The starting design is a 116-residue nanobody that lies across several strands and adjoining loops of its target, Protein ApaG. All structures and changes in binding described here come from computation, not experiment.

Target sequence: MSKDNIDIDVKTQYLAAQSSPEQQQYVFAYTITITNNGSQPVQLLNREWRITDADTKVTRVAGDGVVGQQPQIAPGESFSYTSGTVLATPVGTMEGYYGMTAEDGEAYRVAIPSFRLAVPNILH

Starting design: QLQLVESGGGLVQAGGSLRLSCTASGSTFNMGWFRQGPGKEREFVAVIDWDGSSTYYVDSVKGRFTISRDNAKNTLYLQMNSLKSEDTAVYYCAATGFSSPDYSYWGKGTRVTVSS

Predicted complex (target, then binder):
Amino acid sequence: MSKDNIDIDVKTQYLAAQSSPEQQQYVFAYTITITNNGSQPVQLLNREWRITDADTKVTRVAGDGVVGQQPQIAPGESFSYTSGTVLATPVGTMEGYYGMTAEDGEAYRVAIPSFRLAVPNILH
Amino acid sequence: QLQLVESGGGLVQAGGSLRLSCTASGSTFNMGWFRQGPGKEREFVAVIDWDGSSTYYVDSVKGRFTISRDNAKNTLYLQMNSLKSEDTAVYYCAATGFSSPDYSYWGKGTRVTVSS
């Protein structure tokens, strides 16, 4: 229970109306909730994603902030955002890291646990 | 090629109001307003997620600015109330695509000048 006590919750949604399966374009939204259960404020600086489809093709996305922001998250507070991704297959996974700083200025990474993206009912 | 076109900028007296619009030529995901004042770096103003359910504002505009979107019209809005001279800037509409959280689509901007 240190300055690294950051909990990450992920919810996913397949966006059928934005998808084109006949063109191998499967669009998903993912909503991340970052909760600071530590005792000091933290700031999200950057992120890195590793996105793997069912053909084992890996796509990496990295950059400063999320959704145009580098939020500061006080103890006991949460920050949530939704973003999207497009897979060439109806199933895949995402995982990654957030780069953070604590009040003392020390930079560190918070791992984002691997989560699945799947078109509903694909496994009939 | 996705294009974003802002409108609604102009000259307004301090304390006044202005509404900016941004029309996209096709579907977008997250959208936002950014601004660049004279001699300053571009800064985040407000962002809204793809379905309009979440909004985020820079502290200096909270309570004065309201971001909204109409997805049927591919249009983003910024209602700016209680304008201050510090709000003088070129305002840019920006959007993400469906495959990255980065804002990679940008309009050419609309100028807002707040006179004292």

Residues are numbered sequentially along each chain, not by an antibody scheme. The binder's Phe29 and Trp50 rest against the target's Leu15 and Thr82, while its Phe44 meets target Gln69 and its Tyr103 covers target Val67 and Gly68. Binder residues Asn30, Tyr56 and Phe98 hydrogen-bond to the target backbone at Thr82, Ser80 and Thr85, respectively. The binder's Pro101 and Asp102 sit at target Arg47. Each round modifies the baseline, meaning the best design so far, and is compared with it.

## Round 1: S99Y

The binder's Ser99 lies against target Val86, and S99Y gives it a large aromatic side chain. The substitution is computed to be unfavorable and is dropped. The variant has no reliably modelled pose, so the cause is uncertain, though the ring may be hard to accommodate in this setting.

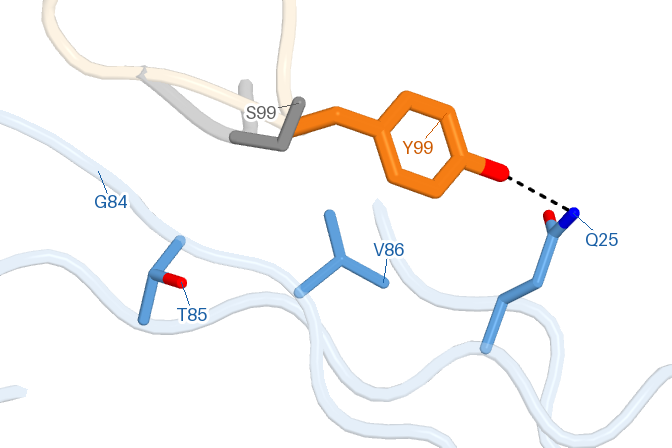
S99Y is shown near target Gly84, Thr85 and Val86, with the old side chain gray, the new one orange and target residues blue. Only one of the repeated predictions is pictured each time, with dashes for its possible hydrogen bonds; the text goes by what most predictions agree on, which may be fewer bonds.

## Round 2: N30I

N30I puts isoleucine in place of the binder amide that hydrogen-bonds to the backbone of target Thr82. Predicted affinity decreases, and Asn30 stays. No dependable pose emerges, but a hydrocarbon side chain cannot make that bond, which plausibly accounts for the loss.

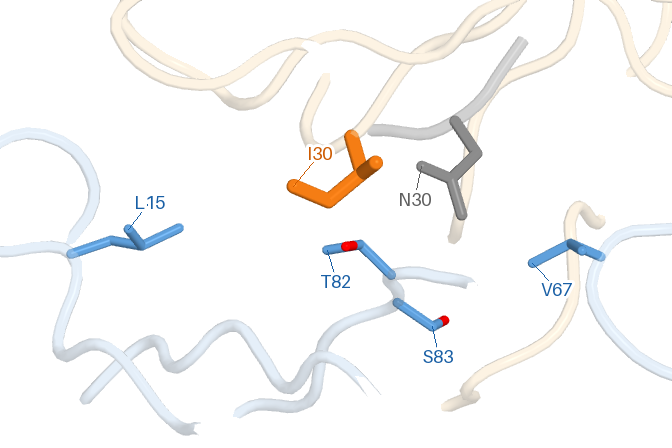
N30I is shown with target Val67, Thr82 and Ser83.

## Round 3: D102A

The binder's Asp102 forms a salt bridge with target Arg47, and D102A trims it to a methyl group. This is predicted to weaken binding, so the baseline stands. The variant's placement is uncertain; the likeliest cost is leaving the arginine without its countercharge.

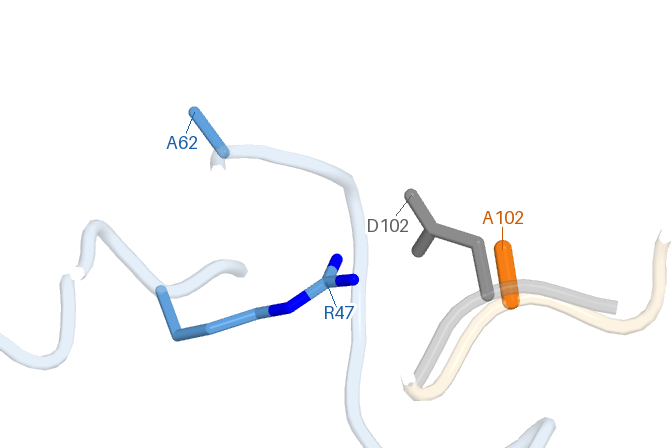
D102A appears beside target Arg47 and Ala62.

## Round 4: S54I

S54I enlarges a binder serine that has no persistent contact with the target. The result is a predicted gain, and the variant becomes the baseline. Ile54 reaches target Ser80 and Tyr81, suggesting that a branched nonpolar side chain buries strand surface that serine leaves uncovered.

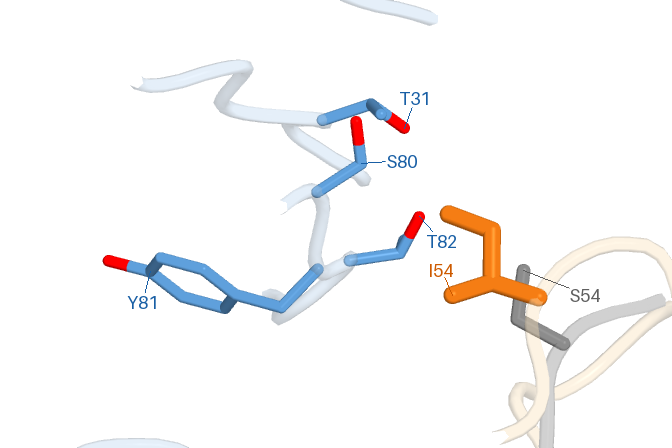
S54I is shown with target Ser80, Tyr81 and Thr82.

## Round 5: N30S, F98L and P101D

N30S shortens the binder residue bonded to target Thr82. F98L replaces the ring lying on target Gln18 and Val27, and P101D replaces the proline against target Arg47. Together they give a large predicted loss and are discarded.

Ser30 touches target Val67 but lacks the Thr82 bond, while Leu98 keeps its backbone bond and loses target Val27. Asp101 gains a salt bridge to target Arg47 and hydrogen bonds to target Val67 and Ser83. These additions apparently fail to compensate, although no one substitution can be blamed.

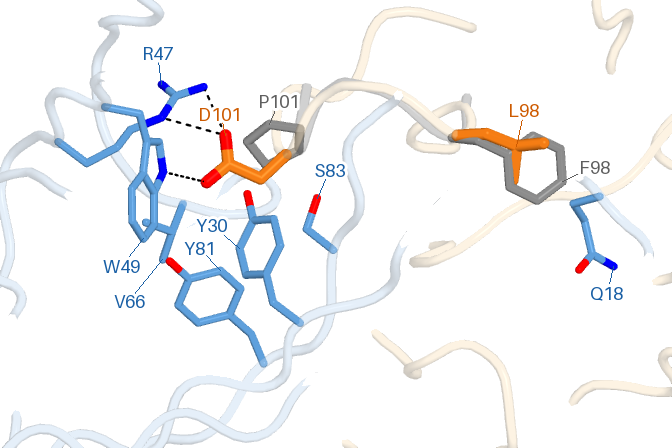
F98L and P101D are shown among target Gln18, Arg47, Val66 and Ser83.

## Round 6: S99H, S100Q and D102Y

Three residues of one binder loop grow: Ser99, against target Val86; Ser100, which grazes target Ser83 and Gly84; and Asp102, paired with target Arg47. The combination is predicted to destabilize the complex greatly and is not kept. It yields no trustworthy pose. Removing the salt bridge probably contributes, as in round 3, and crowding may add to the cost.

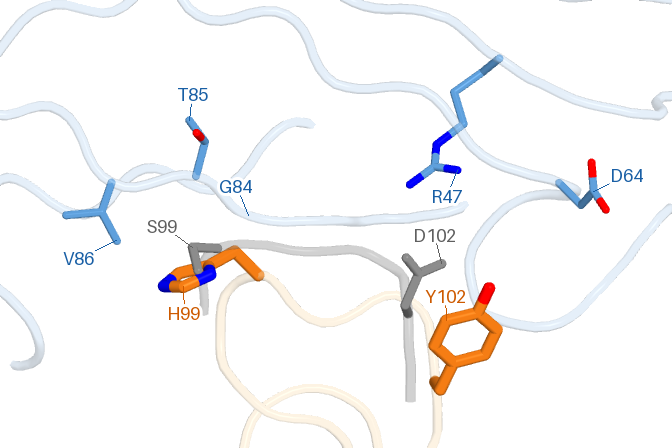
S99H and D102Y appear with target Arg47, Asp64 and Val86.

## Round 7: F29Y

In the baseline, the binder's Phe29 sits against target Ala29, Thr82 and Ser83. F29Y adds a hydroxyl to its ring. Predicted affinity decreases sharply, and phenylalanine is retained. The new contacts cannot be assigned with confidence, but an enclosed site might offer the hydroxyl neither room nor a bonding partner.

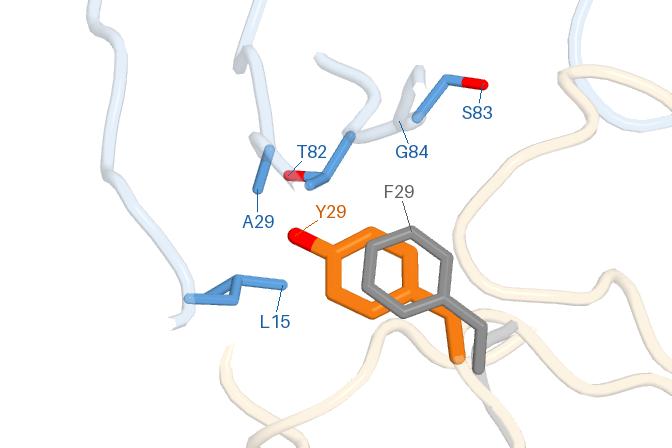
F29Y is shown with target Leu15, Ala29, Thr82 and Ser83.

## Round 8: N30T, V47G and Y56F

N30T alters the binder residue bonded to target Thr82, and V47G removes a side chain that only brushes target Val67 and Gln69. Y56F takes the hydroxyl from a tyrosine that lies on target Gln69 and Phe79 and bonds to the Ser80 backbone. Predicted binding is essentially unchanged, and the baseline stays.

Thr30 preserves the Thr82 bond and touches target Val67, while Gly47 makes no lasting contact. Phe56 loses its hydrogen bond but extends its packing to target Val67, Ser80 and Tyr81. Gains and losses may cancel, or each may be small.

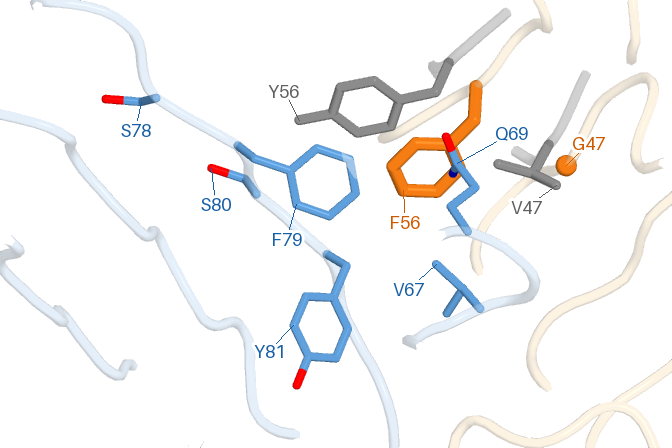
Y56F and V47G appear near target Val67, Gln69, Phe79 and Ser80.

## Round 9: W50Y

The binder's Trp50 covers target Gln13, Leu15 and Thr82, and W50Y substitutes a smaller aromatic ring. The change is computed to be neutral and is not adopted. Tyr50 hydrogen-bonds to target Gln13 and rests on Leu15, Ala29 and Thr82, so either ring seems able to cover this patch.

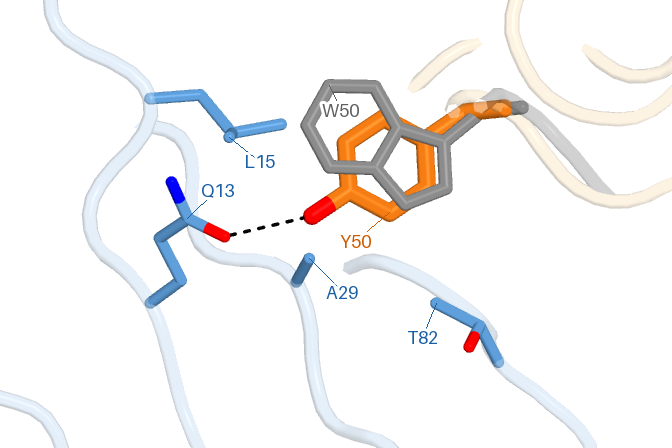
W50Y is shown with target Gln13, Leu15, Ala29 and Thr82.

## Round 10: Y56V

Y56V puts a short, branched side chain where the binder's tyrosine meets target Gln69 and Phe79 and bonds to Ser80. A predicted loss follows, leaving Tyr56 in place. Val56 keeps both packing partners but lacks the hydrogen bond. Size and polarity change as well, so the missing bond need not be the cause.

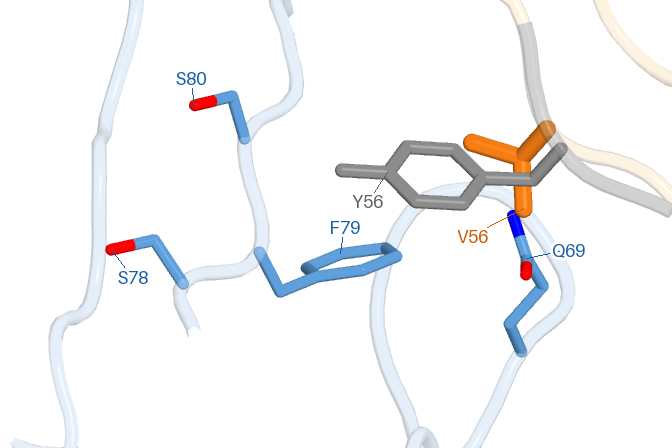
Y56V appears beside target Gln69, Phe79 and Ser80.

## Round 11: Y56T

Y56T replaces the same tyrosine, with its contacts to target Gln69, Phe79 and Ser80, by threonine. Predicted affinity holds about level, and the baseline is unchanged. Thr56 touches only target Gln69, so its contacts do not explain why it fares better than the similarly shaped valine. A hydroxyl may simply be more comfortable at a partly exposed site.

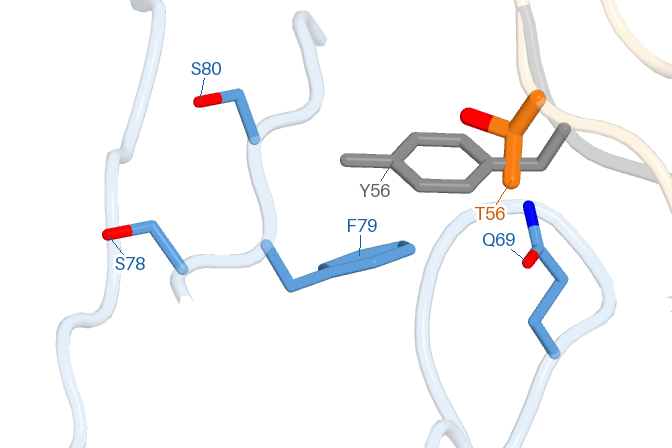
Y56T is shown with target Gln69, Phe79 and Ser80.

## Round 12: D49Q, S99Y and Y103F

D49Q lengthens a binder residue in marginal contact with target Thr82. S99Y again enlarges the serine at target Val86, and Y103F removes the hydroxyl from the ring over target Val67 and Gly68. The set makes no appreciable difference to predicted binding and is not carried forward.

Gln49 hydrogen-bonds to both the backbone and side chain of target Thr82, while Tyr99 and Phe103 keep their predecessors' partners. Since S99Y alone is computed to be unfavorable in round 1, the other differences may offset or accommodate it.

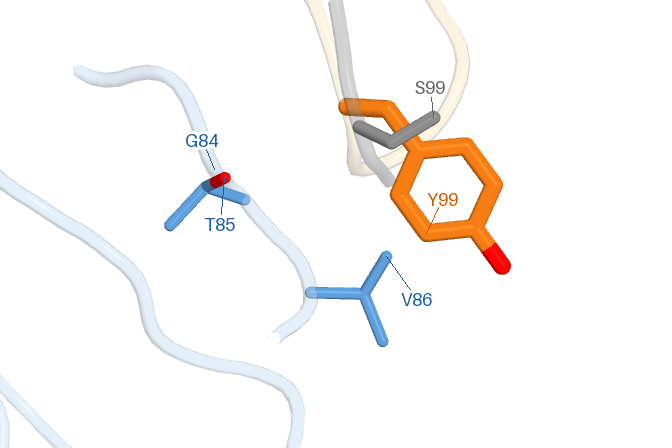
S99Y appears alongside target Gly84, Thr85 and Val86.

## Round 13: F29I, W50Y and I54V

Three binder side chains shrink: Phe29, on target Ala29, Thr82 and Ser83; Trp50, on target Gln13, Leu15 and Thr82; and Ile54, on target Ser80 and Tyr81. The combination is predicted to strengthen binding, and all three substitutions enter the baseline.

Ile29 retains target Thr82 and Ser83, Tyr50 covers target Leu15, Ala29 and Thr82, and Val54 retains target Ser80. Elsewhere, the binder's Asp49 settles against target Thr82 and its Pro101 gains a backbone bond to target Val67, although its Tyr56 loses the Ser80 bond and its Ser99 leaves Val86. Smaller side chains may let the nanobody seat better, but the credit belongs to the set.

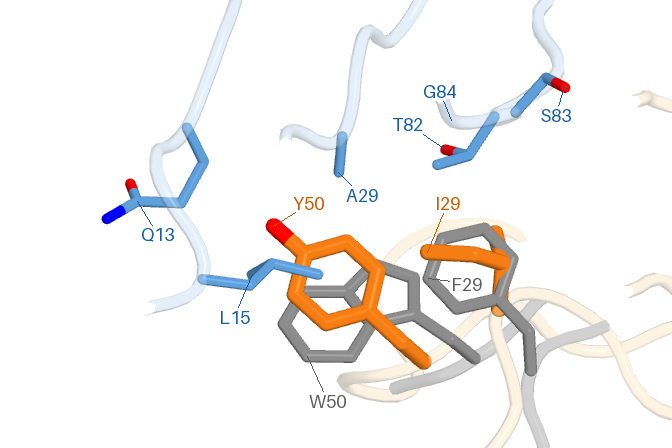
F29I and W50Y are shown with target Leu15, Ala29, Thr82 and Ser83.

## Round 14: Y50M, Y56S and F98Q

These substitutions replace three binder rings: Tyr50, on target Leu15, Ala29 and Thr82; Tyr56, on target Gln69 and Phe79; and Phe98, on target Gln18 and Val27. They are computed to be highly unfavorable and are set aside. No convincing arrangement of the complex results, perhaps because too much flat packing surface disappears at once.

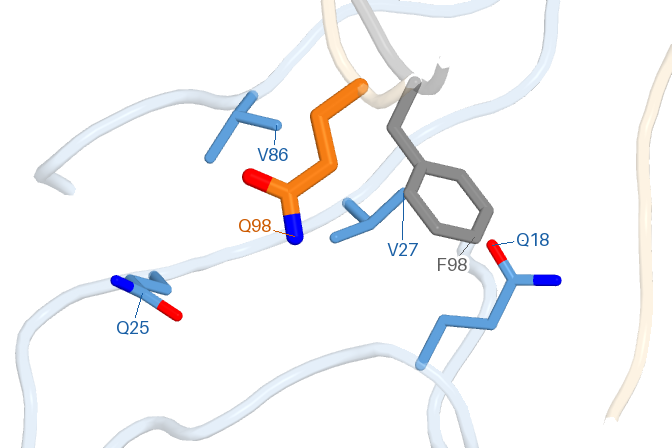
F98Q appears among target Gln18, Gln25, Val27 and Val86.

## Round 15: F98L

F98L alone changes the binder residue that lies on target Gln18 and Val27 and pairs backbone to backbone with Thr85. Predicted affinity decreases, so Phe98 remains. Leu98 keeps all those partners, leaving the loss unexplained by any missing contact. A broad, flat ring may fit this surface more closely than leucine does.

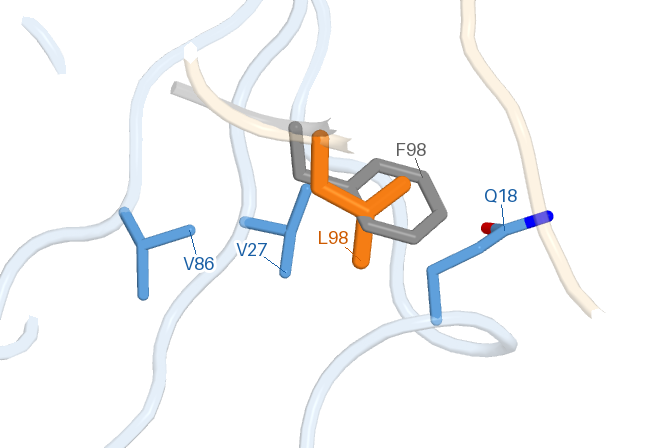
F98L is shown with target Gln18, Val27 and Val86.

## Round 16: S27T, N30Y and P101N

S27T adds a methyl to the binder serine that hydrogen-bonds to target Gln18. N30Y puts a ring where asparagine touches target Val67 and bonds to Thr82. P101N replaces the proline nestled against target Arg47, Val67 and Ser83. The predicted loss is large, and none is kept. The variant cannot be placed reliably; bulk at position 30 and a looser loop without proline are both possible causes.

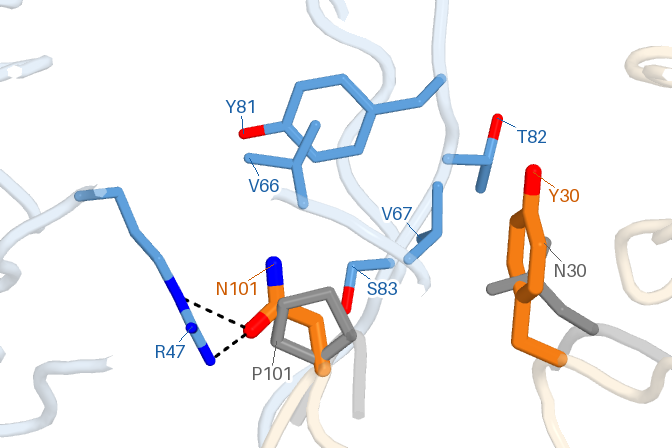
P101N and N30Y appear with target Arg47, Val67, Thr82 and Ser83.

## Round 17: Y103F

The binder's Tyr103 lies over target Val67 and Gly68, and Y103F removes only its hydroxyl. This is predicted to stabilize the complex, and it joins the baseline. Phe103 touches the same two residues, so no new contact explains the gain. This nonpolar stretch of loop may prefer a ring with no hydroxyl to strip of water.

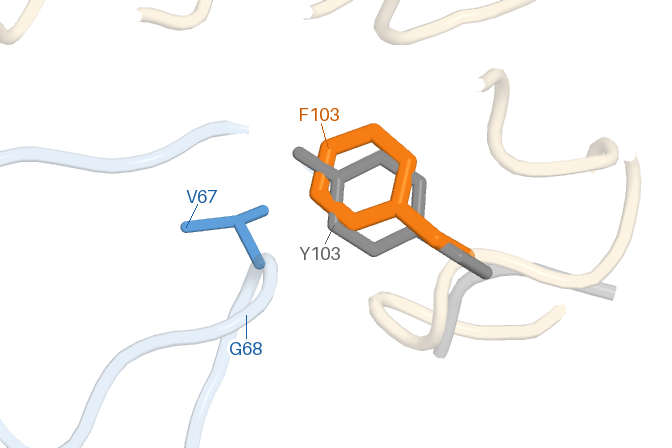
Y103F is shown beside target Val67 and Gly68.

## Round 18: Y56R

Y56R introduces a long, positively charged side chain where the binder's tyrosine meets target Gln69 and Phe79. Computed binding stays about the same, and tyrosine is kept. Arg56 lies along target Phe79 and bonds to the Ser80 backbone, which may balance the lost contact with Gln69.

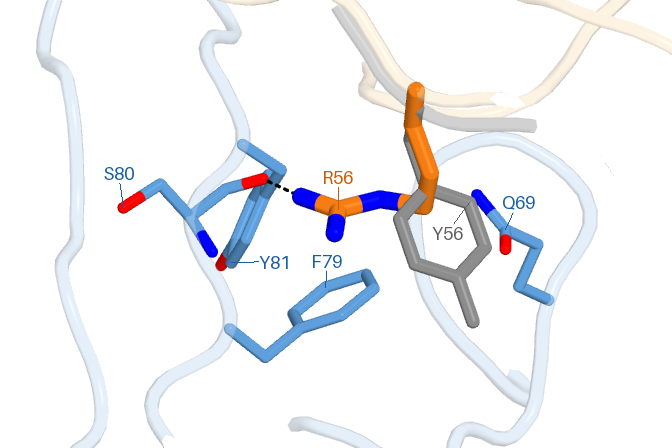
Y56R appears with target Gln69, Phe79, Ser80 and Tyr81.

## Round 19: I29L

I29L moves the branch point of the binder side chain against target Thr82 and Ser83. There is no clear predicted gain or loss, so Ile29 stays. Leu29 has the same partners, suggesting that the site accepts either aliphatic shape.

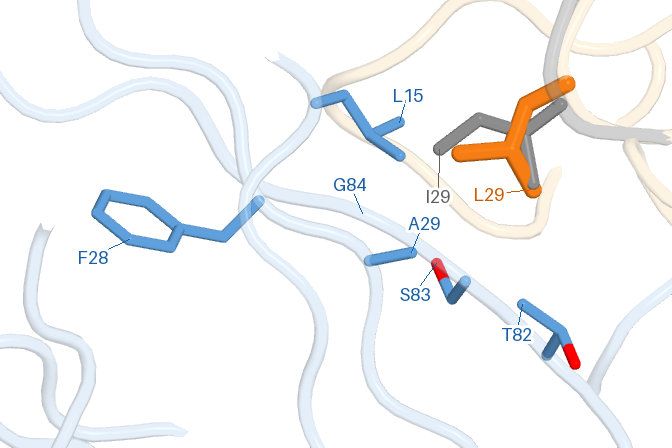
I29L is shown with target Leu15, Ala29, Thr82 and Ser83.

## The design and its interface

The best design of the series is the baseline from round 17. It differs from the start by F29I, W50Y, S54V and Y103F, and is predicted to bind far better, with a confidently modelled interface.

Final design: QLQLVESGGGLVQAGGSLRLSCTASGSTINMGWFRQGPGKEREFVAVIDYDGSVTYYVDSVKGRFTISRDNAKNTLYLQMNSLKSEDTAVYYCAATGFSSPDFSYWGKGTRVTVSS

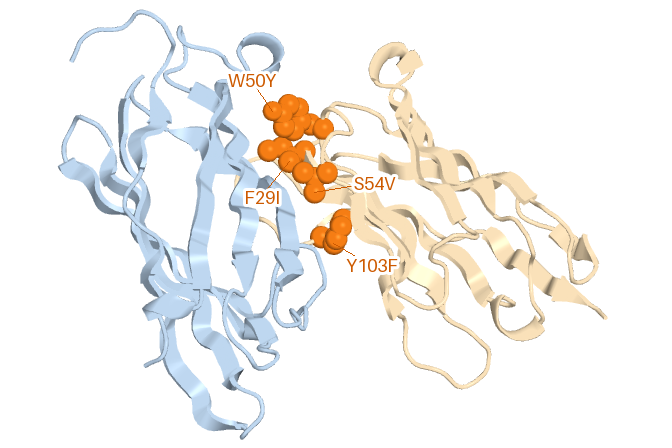
The whole final complex is shown with the target pale blue, the binder pale orange and the side chains that differ from the start as orange spheres.

The predictions favor a binder that covers the target strand around Thr82 with moderately sized, largely nonpolar side chains. In the binder, that means isoleucine or leucine at position 29, an aromatic ring at 50, and valine or isoleucine at 54. Phenylalanine is preferred to leucine at 98, against target Gln18 and Val27, and to tyrosine at 103, against target Val67 and Gly68.

They also favor two polar anchors on the binder: a small hydrogen-bonding residue at 30, asparagine or possibly threonine, for the backbone of target Thr82, and aspartate at 102 for target Arg47. The binder's Pro101 seems worth keeping, although it is replaced only alongside other substitutions. Position 56 is more permissive, accepting threonine or arginine but not valine.

The changes to avoid, on these predictions, are tyrosine at 29, a bulky or purely nonpolar residue at 30, loss of the charge at 102, tyrosine at 99 on its own, and removal of several interface rings together.